The starting design was a nanobody of 113 residues, modelled with all three of its binding loops against a helix, a strand and a loop of its target, a ribosomal protein/NADH dehydrogenase domain-containing protein from Saccharomycetales yeasts. All structures and binding effects here are computed estimates that only experiments could confirm.

Target sequence: MSKFVIPTALKELRFHLSQTGEASIPVRNFLTKNYPSLKTQSNYKLPILIRESYGIPPTLTARFERGEEVKTSLEGLDEAGVEKALNELLKR

Starting nanobody: EVQLVESGGGVVQPGGSLRLSCVASRITFGLDFMAWYRQTPGNQRDWLATIDYFGTADYADSVKGRFTVSRDNAKNTVYLQMNSLRPEDTALYYCRDLDLDYWGQGTLVTVSS

The predicted pose of the binder on its target:
């Protein structure tokens, strides 16, 4: 069973992290492990963009068809929490 | 817009090595999901390797063990190290940004016996 179910309405994922901040470590670890699955399960058609800046808190933005965007904080989440937050965005 | 430029191609004897580079310009942030392809005349472009932002790579069976993809995110550059080259590796080599669907213009590798 697929770890992620990527809706056709989803057009882009963007992760904003800090390069060295502790709050971004679980997000970076989650992405290191799961980026390949996200690409394969979207048939390599979903852009998954990583944007690093100094000192920013981790956030996830999903862009859907017609330009609708949903943003959620990943701050304070462990790897399992990051996965849950992503899957909640995917279910929209 | 992103512009991809490949370099490092040339003529090499069988068993030799080459290192290709793919440099991206006109981006505010680093490269994300990148790939190398090659093409011989009259054929479709063949996928060779991918590398994600975090350095995790995957390879086509035909090049596994001989080719290594790597990246330097600070330089917006992806590399393809090609070892144990064979005449059948002769091709035009392309890099591609798989998320934004940009291609470079290619660099020619010739392996002659």
């Amino acid at each position: 069973m697929s770890k992620f179910v990527i809706p056709t309405a989803l057009k882009e994922l963007r992760f904003h992290l800090s390069q060295t901040g502790e709050a971004s470590i679980p997000v970076r670890n989650f992405l290191t492990k799961n980026y390949p699955s996200l690409k394969t399960q979207s048939n390599y058609k979903l852009p998954i963009l990583i944007r690093e800046s100094y000192g920013i808190p981790p956030t996830l933005t999903a862009r859907f068809e017609r330009g609708e965007e949903v943003k959620t904080s990943l701050e304070g989440l462990d790897e399992a929490g990051v996965e849950k937050a992503l899957n909640e965005l995917l279910k929209r | 817009e992103v512009q991809l430029v490949e370099s490092g191609g040339g003529v090499v004897q069988p068993g030799g090595s080459l290192r290709l580079s793919c440099v991206a310009s006109r981006i505010t942030f680093g490269l994300d999901f990148m790939a190398w392809y090659r093409q011989t005349p009259g054929n479709q472009r063949d996928w060779l390797a991918t590398i994600d932002y975090f350095g995790t790579a995957d390879y086509a069976d035909s090049v596994k063990g001989r080719f290594t993809v790597s990246r330097d995110n600070a330089k917006n550059t992806v590399y393809l190290q090609m070892n144990s080259l064979r005449p059948e590796d002769t091709a035009l080599y392309y890099c591609r940004d798989l998320d934004l669907d940009y291609w470079g213009q290619g660099t020619l590798v010739t392996v002659s016996s």

Residues are numbered sequentially along each chain, without an antibody numbering scheme. In the binder's CDR1, Phe29 rested on target Arg51. Binder Asp32 formed a salt bridge with that arginine, touched target Leu49 and hydrogen-bonded to the backbone of target Ile50, while binder Phe33 lay against target Tyr35, Lys39 and Tyr44.

In CDR2, Asp52 met target Tyr35, Tyr53 touched target Ile50 and hydrogen-bonded to target Glu52, and Phe54 covered target Arg28, Leu31, Thr32 and Ile50. From CDR3, Asp99 paired with target Lys39, hydrogen-bonded to target Tyr35 and leaned on target Pro47 and Leu49.

The first mutant put glutamate in place of Thr28 in CDR1 and aspartate in place of Leu98 in CDR3. Once these changes were adopted, the binder was predicted to bind more tightly. Neither position held a steady contact before or after, so contacts did not explain the gain, although added negative charge may have suited a site rich in lysine and arginine. Both changes were carried forward.

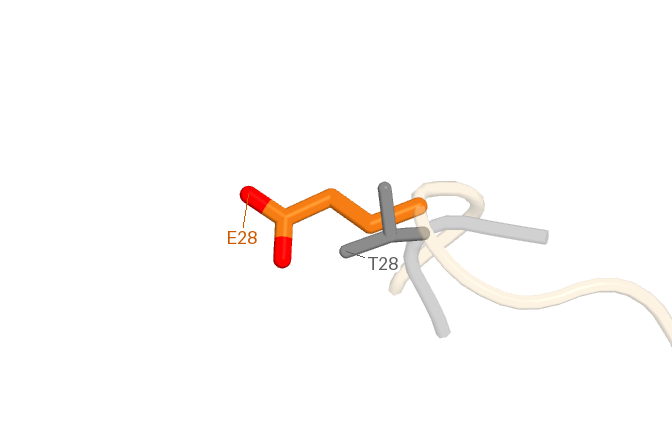
Glutamate in place of Thr28, with the old side chain gray and the new one orange; target residues, blue in these close-ups, are too distant to appear. The close-ups each come from a single predicted structure, whose polar contacts are dashed; the text counts only contacts that most of the models share.

With tryptophan in place of Phe29 and glutamine in place of Leu100, predicted affinity fell below that of the best design so far. Phe29 had only grazed target Arg51 in that design, and the larger tryptophan settled on target Leu49. Meanwhile, polar Gln100 nearly lost the contact that leucine had made with the same Leu49. This may have been a poor trade, but either change could have been responsible.

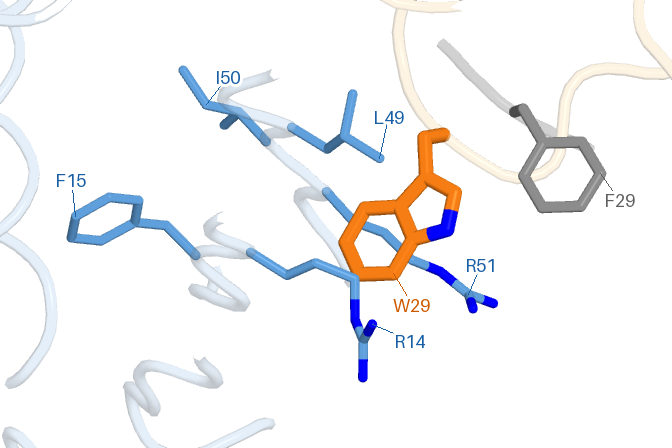
Tryptophan in place of Phe29, with target Arg14, Leu49 and Arg51.

The computed outcome for tyrosine in place of Gly30 and aspartate in place of Phe54 was a loss. Gly30 had brushed target Arg51, whereas the tyrosine found no lasting partner. Phe54 had covered target Leu31, Thr32, Tyr35 and Ile50, but the binder now sat differently, with Asp54 forming a salt bridge to target Lys45. An ion pair was probably a poor substitute for covering that largely hydrophobic patch.

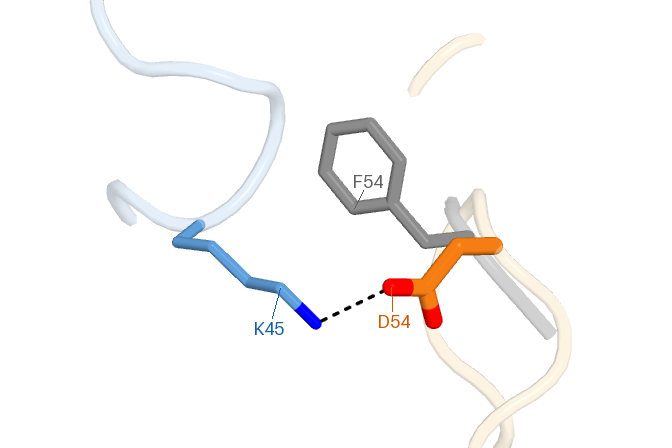
Aspartate in place of Phe54 near target Lys45, with the old binder laid onto the new pose.

For the mutant with only tyrosine in place of Phe54, the interface was predicted to bind far worse. No reliable pose emerged, though the change added just a hydroxyl. The patch around target Leu31 and Ile50 may have offered that group neither room nor a hydrogen-bond partner.

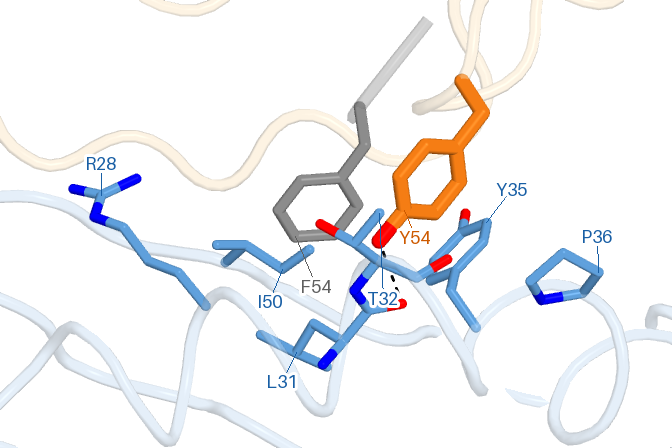
Tyrosine in place of Phe54, with target Leu31, Thr32, Tyr35 and Ile50.

Lysine in place of Asp52, together with tyrosine in place of Leu100, made predicted binding much weaker. The original residues had touched target Tyr35 and Leu49, respectively, and the mutant could not be placed with any certainty. One change reversed a charge and the other added bulk, and this pairing could not separate their effects.

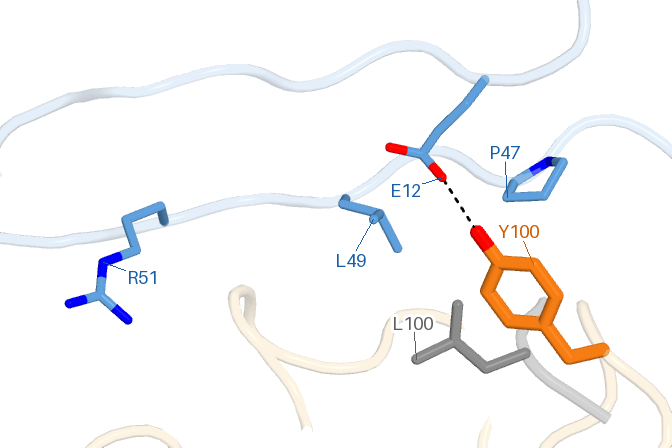
Tyrosine in place of Leu100, with target Glu12, Pro47, Leu49 and Arg51.

Once glutamate stood in place of both Asp52 and Phe54, the binder was expected to hold far more loosely. Its position became uncertain. Glu52 kept the charge of the residue beside target Tyr35 but lengthened it, while Glu54 swapped a ring that covered hydrophobic surface for a charge, plausibly the costlier change.

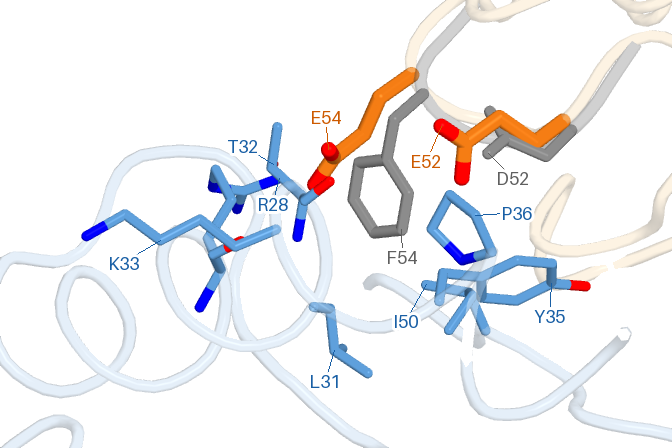
Glutamate in place of Asp52 and Phe54, laid onto the earlier pose near target Leu31, Tyr35 and Ile50.

With alanine in place of Asp99, predicted affinity fell sharply. The aspartate had paired with target Lys39 and rested on target Pro47 and Leu49, and the mutant had no dependable pose. A methyl group presumably gave up those interactions while offering too little surface in return.

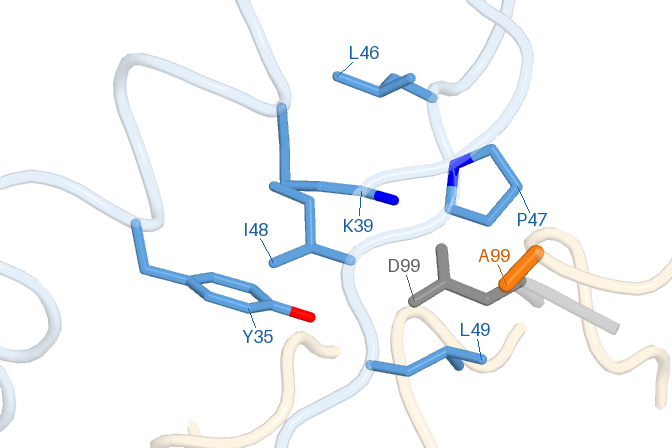
Alanine in place of Asp99, with target Lys39, Pro47 and Leu49.

The modelled result for arginine in place of Asp32 and glutamate in place of Leu100 was a large loss. Both original residues had touched target Leu49, and Asp32 had paired with target Arg51. No convincing arrangement replaced this. Arg32 would have faced a like charge and Glu100 a hydrophobic neighbor, so either could have hurt.

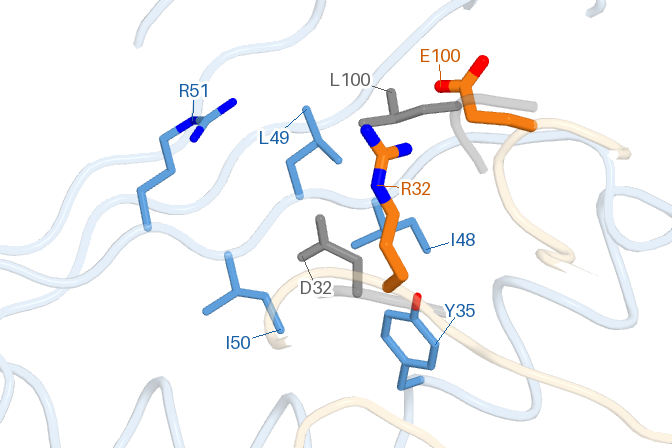
Arginine in place of Asp32 and glutamate in place of Leu100, with target Leu49, Ile50 and Arg51.

For the mutant with arginine in place of Phe54 and tryptophan in place of Asp99, the computed interface bound far worse. The pose was unresolved. The pair removed both the ring on target Leu31 and Ile50 and the salt bridge to target Lys39, leaving each change's share unclear.

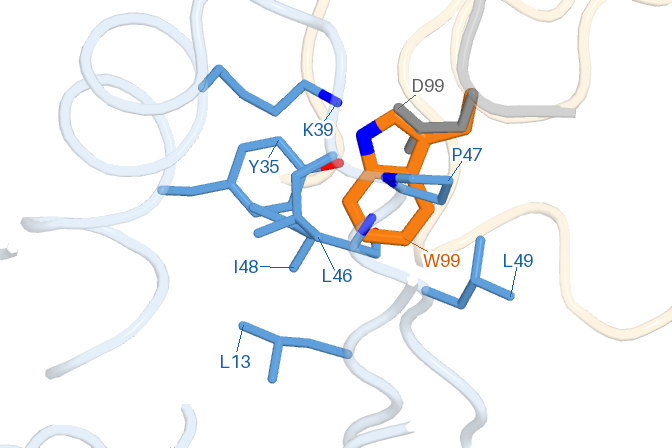
Tryptophan in place of Asp99, laid onto the earlier pose near target Lys39, Leu46, Pro47 and Leu49.

Arginine in place of Phe54, on its own, made predicted binding much weaker. Again no trustworthy pose appeared, probably because a flexible, charged side chain could not cover the patch as phenylalanine had. This change was enough to account for the previous loss, which therefore said little about Trp99.

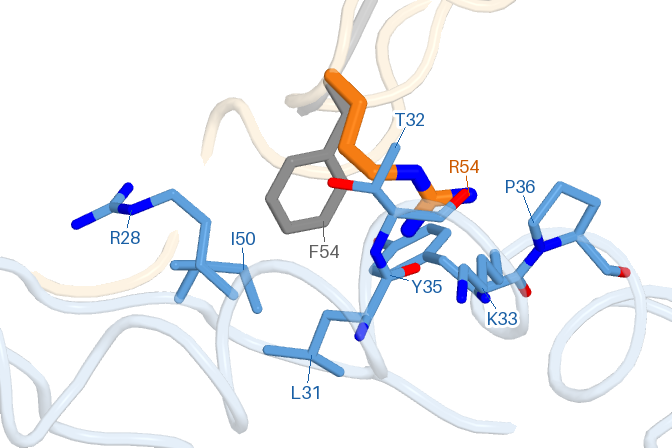
Arginine in place of Phe54, laid onto the earlier pose near target Leu31, Thr32, Tyr35 and Ile50.

Once aspartate was put in place of Gly30 and isoleucine in place of Tyr53, the binder was predicted to attach far more loosely. The model could not settle on a placement. Isoleucine could not reproduce the tyrosine's hydrogen bond to target Glu52, and Asp30 added a side chain where glycine had skimmed target Arg51. Either might have mattered.

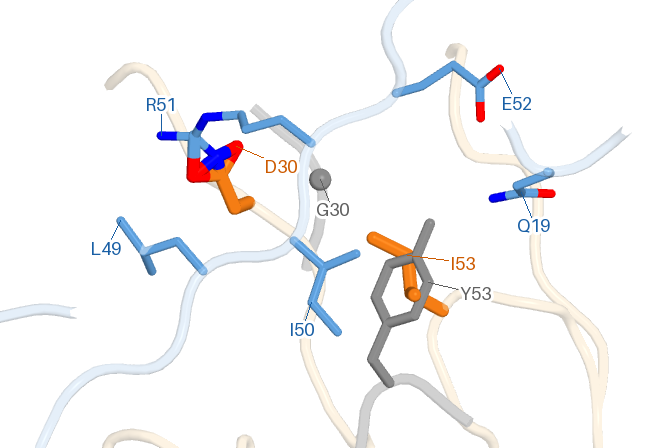
Aspartate in place of Gly30 and isoleucine in place of Tyr53, with target Ile50, Arg51 and Glu52.

With tyrosine in place of both Phe33 and Leu100, predicted affinity rose. Tyr33 kept the phenylalanine's contacts with target Lys39 and Tyr44 and also reached target Tyr35. Where leucine had touched target Leu49, Tyr100 lay on target Pro47 and hydrogen-bonded to target Glu12, a good use of a ring tipped with a hydroxyl. Neither change could take sole credit, and both were kept. Tyr100's presence here also suggested that Lys52 had been the problem in their earlier pairing.

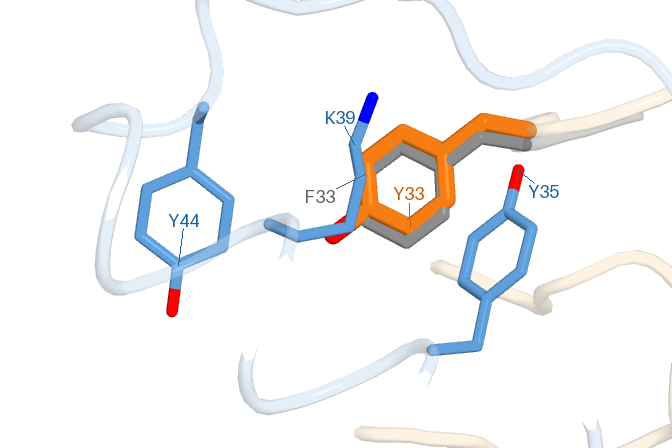
Tyrosine in place of Phe33, with target Tyr35, Lys39 and Tyr44.

The predicted outcome for phenylalanine in place of Asp99, against this new best design, was a gain. The salt bridge from position 99 to target Lys39 disappeared, but the ring spread across target Lys45, Leu46 and Pro47, and the binder shifted. Binder Asp32 left target Leu49, Ile50 and Arg51 and hydrogen-bonded to target Tyr35. Binder Phe29 came to rest on target Arg14, and binder Glu28 made a backbone hydrogen bond with target Arg51. Unlike alanine, phenylalanine apparently supplied enough surface to repay the lost charge, helped perhaps by the rearrangement. The change was carried forward.

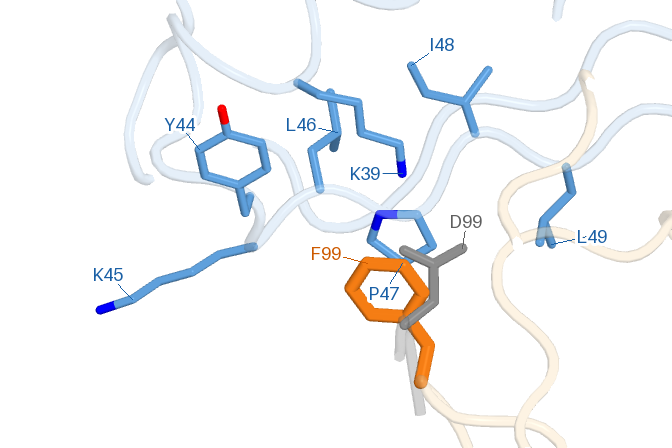
Phenylalanine in place of Asp99, with target Lys39, Lys45, Leu46 and Pro47.

For the mutant with asparagine in place of both Gly30 and Asp52, the interface was expected to bind far worse. Gly30 had lain lightly along target Leu49, Ile50 and Arg51, and Asp52 against target Tyr35. With no credible pose to inspect, added bulk at one site could not be distinguished from lost charge at the other.

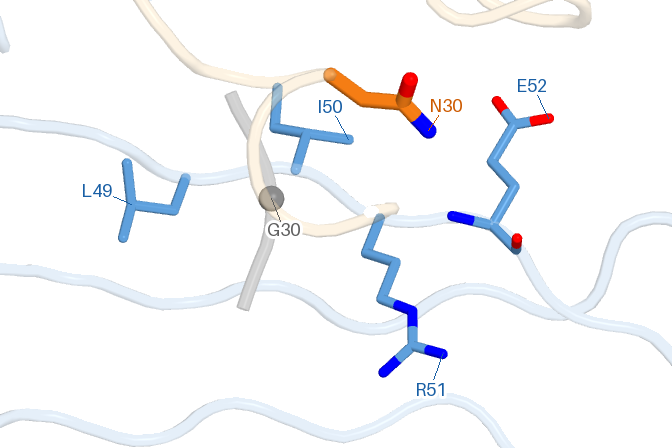
Asparagine in place of Gly30, laid onto the earlier pose near target Leu49, Ile50 and Arg51.

Tryptophan in place of Tyr33, with isoleucine in place of Phe99, made computed binding much weaker. Trp33 touched target Tyr44 where tyrosine had touched target Lys39, and Ile99 retained only target Pro47. Binder Tyr53 also lost its backbone hydrogen bond to target Tyr35. The branched isoleucine probably covered the loop less well than a ring, though the tryptophan may have contributed.

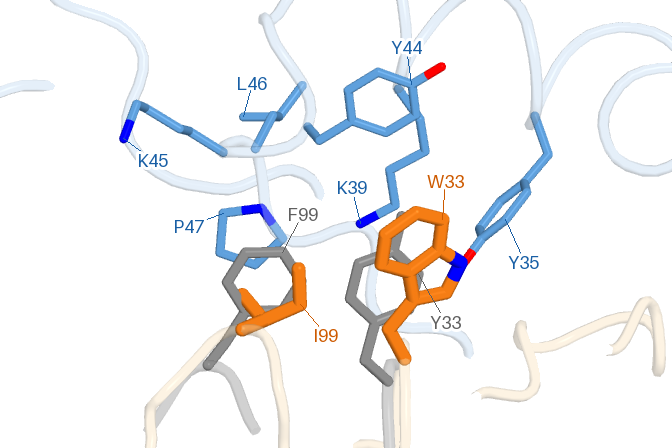
Tryptophan in place of Tyr33 and isoleucine in place of Phe99, with target Lys39, Tyr44 and Pro47.

Once lysine was put in place of Phe99, the binder was predicted to grip far more loosely. Lysine held on to target Pro47 but lost target Lys45 and Leu46. This single change pointed to the value of the ring, and a positive charge near target Lys39 and Lys45 may have added repulsion.

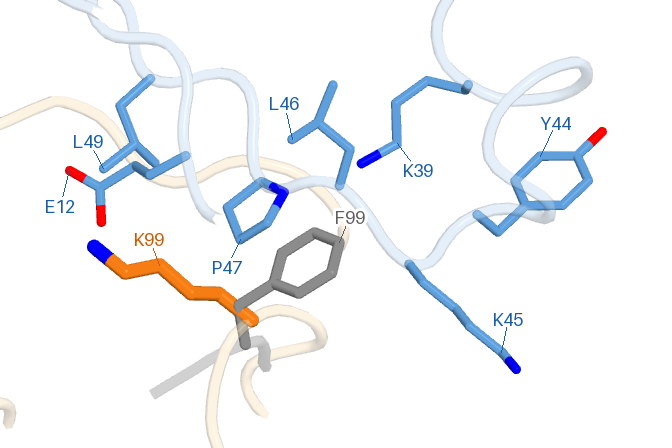
Lysine in place of Phe99, with target Lys39, Lys45, Leu46 and Pro47.

With asparagine alone in place of Gly30, modelled affinity fell steeply. Yet Asn30 gained a backbone-to-backbone hydrogen bond with target Ile50, while binder Phe29 picked up target Leu49 and binder Tyr33 picked up target Tyr44. These contacts did not explain the loss. Glycine may have allowed a loop shape that residues with side chains could not easily adopt.

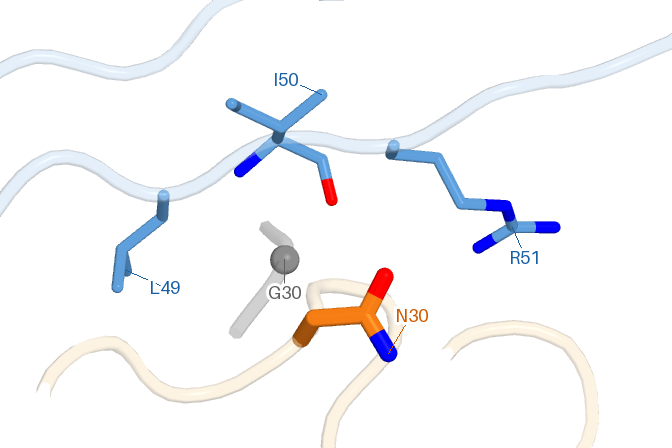
Asparagine in place of Gly30, with target Leu49, Ile50 and Arg51.

The computed outcome for asparagine in place of Gly30 with phenylalanine in place of Tyr100 was a large loss. The binder had no well-defined position. Phenylalanine lacked the hydroxyl that bonded to target Glu12, but since Asn30 was already costly alone, the worth of that bond remained uncertain.

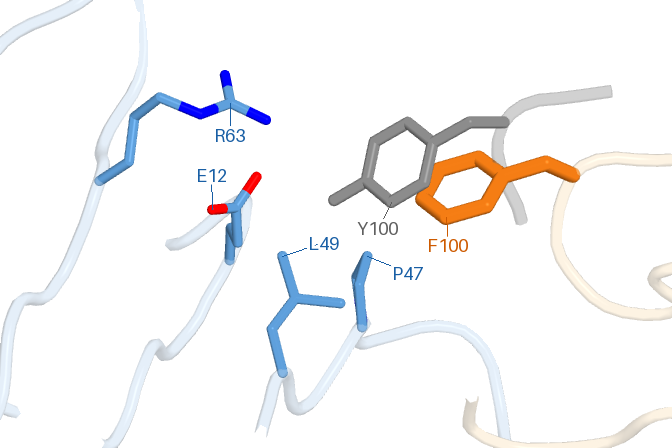
Phenylalanine in place of Tyr100, with target Glu12, Pro47 and Leu49.

For the mutant with leucine in place of both Phe29 and Phe99, the predicted interface bound far worse. Leu29 left target Arg14 and only grazed target Arg51, while Leu99 kept just target Pro47. Binder Asp32 and Tyr53 also lost contacts with target Tyr35. Hydrophobicity alone seemed insufficient, and one or both positions probably needed a flat ring.

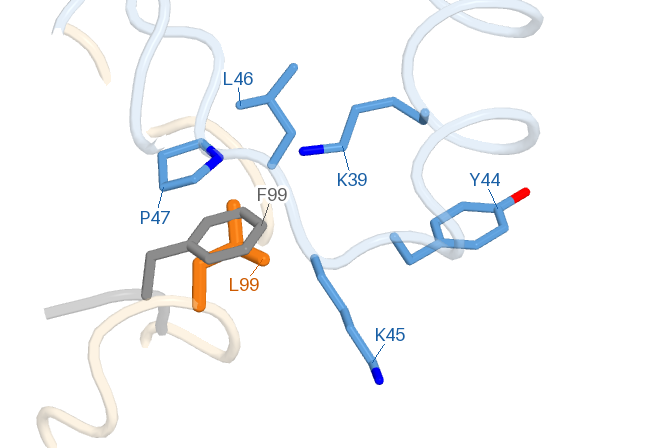
Leucine in place of Phe99, with target Lys45, Leu46 and Pro47.

The best design overall carried Glu28, Tyr33, Asp98, Phe99 and Tyr100. It was predicted to bind far better than the start, with a confidently modelled interface.

Final nanobody: EVQLVESGGGVVQPGGSLRLSCVASRIEFGLDYMAWYRQTPGNQRDWLATIDYFGTADYADSVKGRFTVSRDNAKNTVYLQMNSLRPEDTALYYCRDDFYDYWGQGTLVTVSS

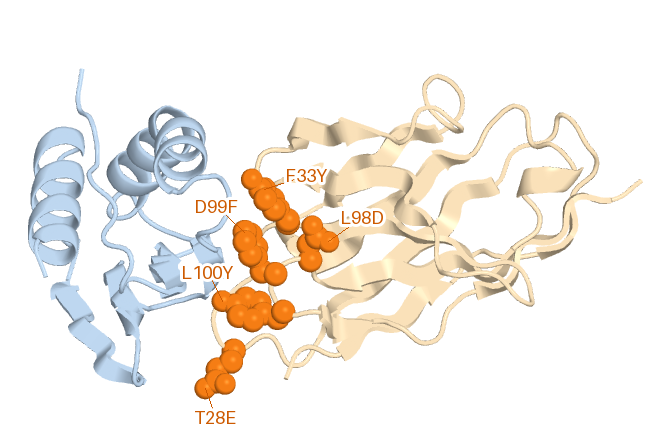
The whole final complex, with the target pale blue, the binder pale orange and the side chains that differ from the start as orange spheres.

Against this target, the predictions favored aromatic rings on two surfaces: binder Phe54 on target Leu31, Thr32, Tyr35 and Ile50, and binder Phe99 on target Lys45, Leu46 and Pro47. Between them, target Tyr35 met binder Asp32, Asp52 and Tyr53. Asp32 also supplied a salt bridge to target Lys39, the residue on which binder Tyr33 rested, and a hydrogen bond to the backbone of target Ile48. With less direct evidence, the predictions supported Tyr100 reaching target Glu12 over Pro47 and Leu49, Phe29 on target Arg14, and acids at binder positions 28 and 98.

They favored keeping glycine at binder position 30, avoiding a hydroxyl or charge at 54, and avoiding alanine, lysine and probably branched aliphatic side chains at 99. Positive charges fared poorly wherever they were introduced, though sometimes alongside other changes.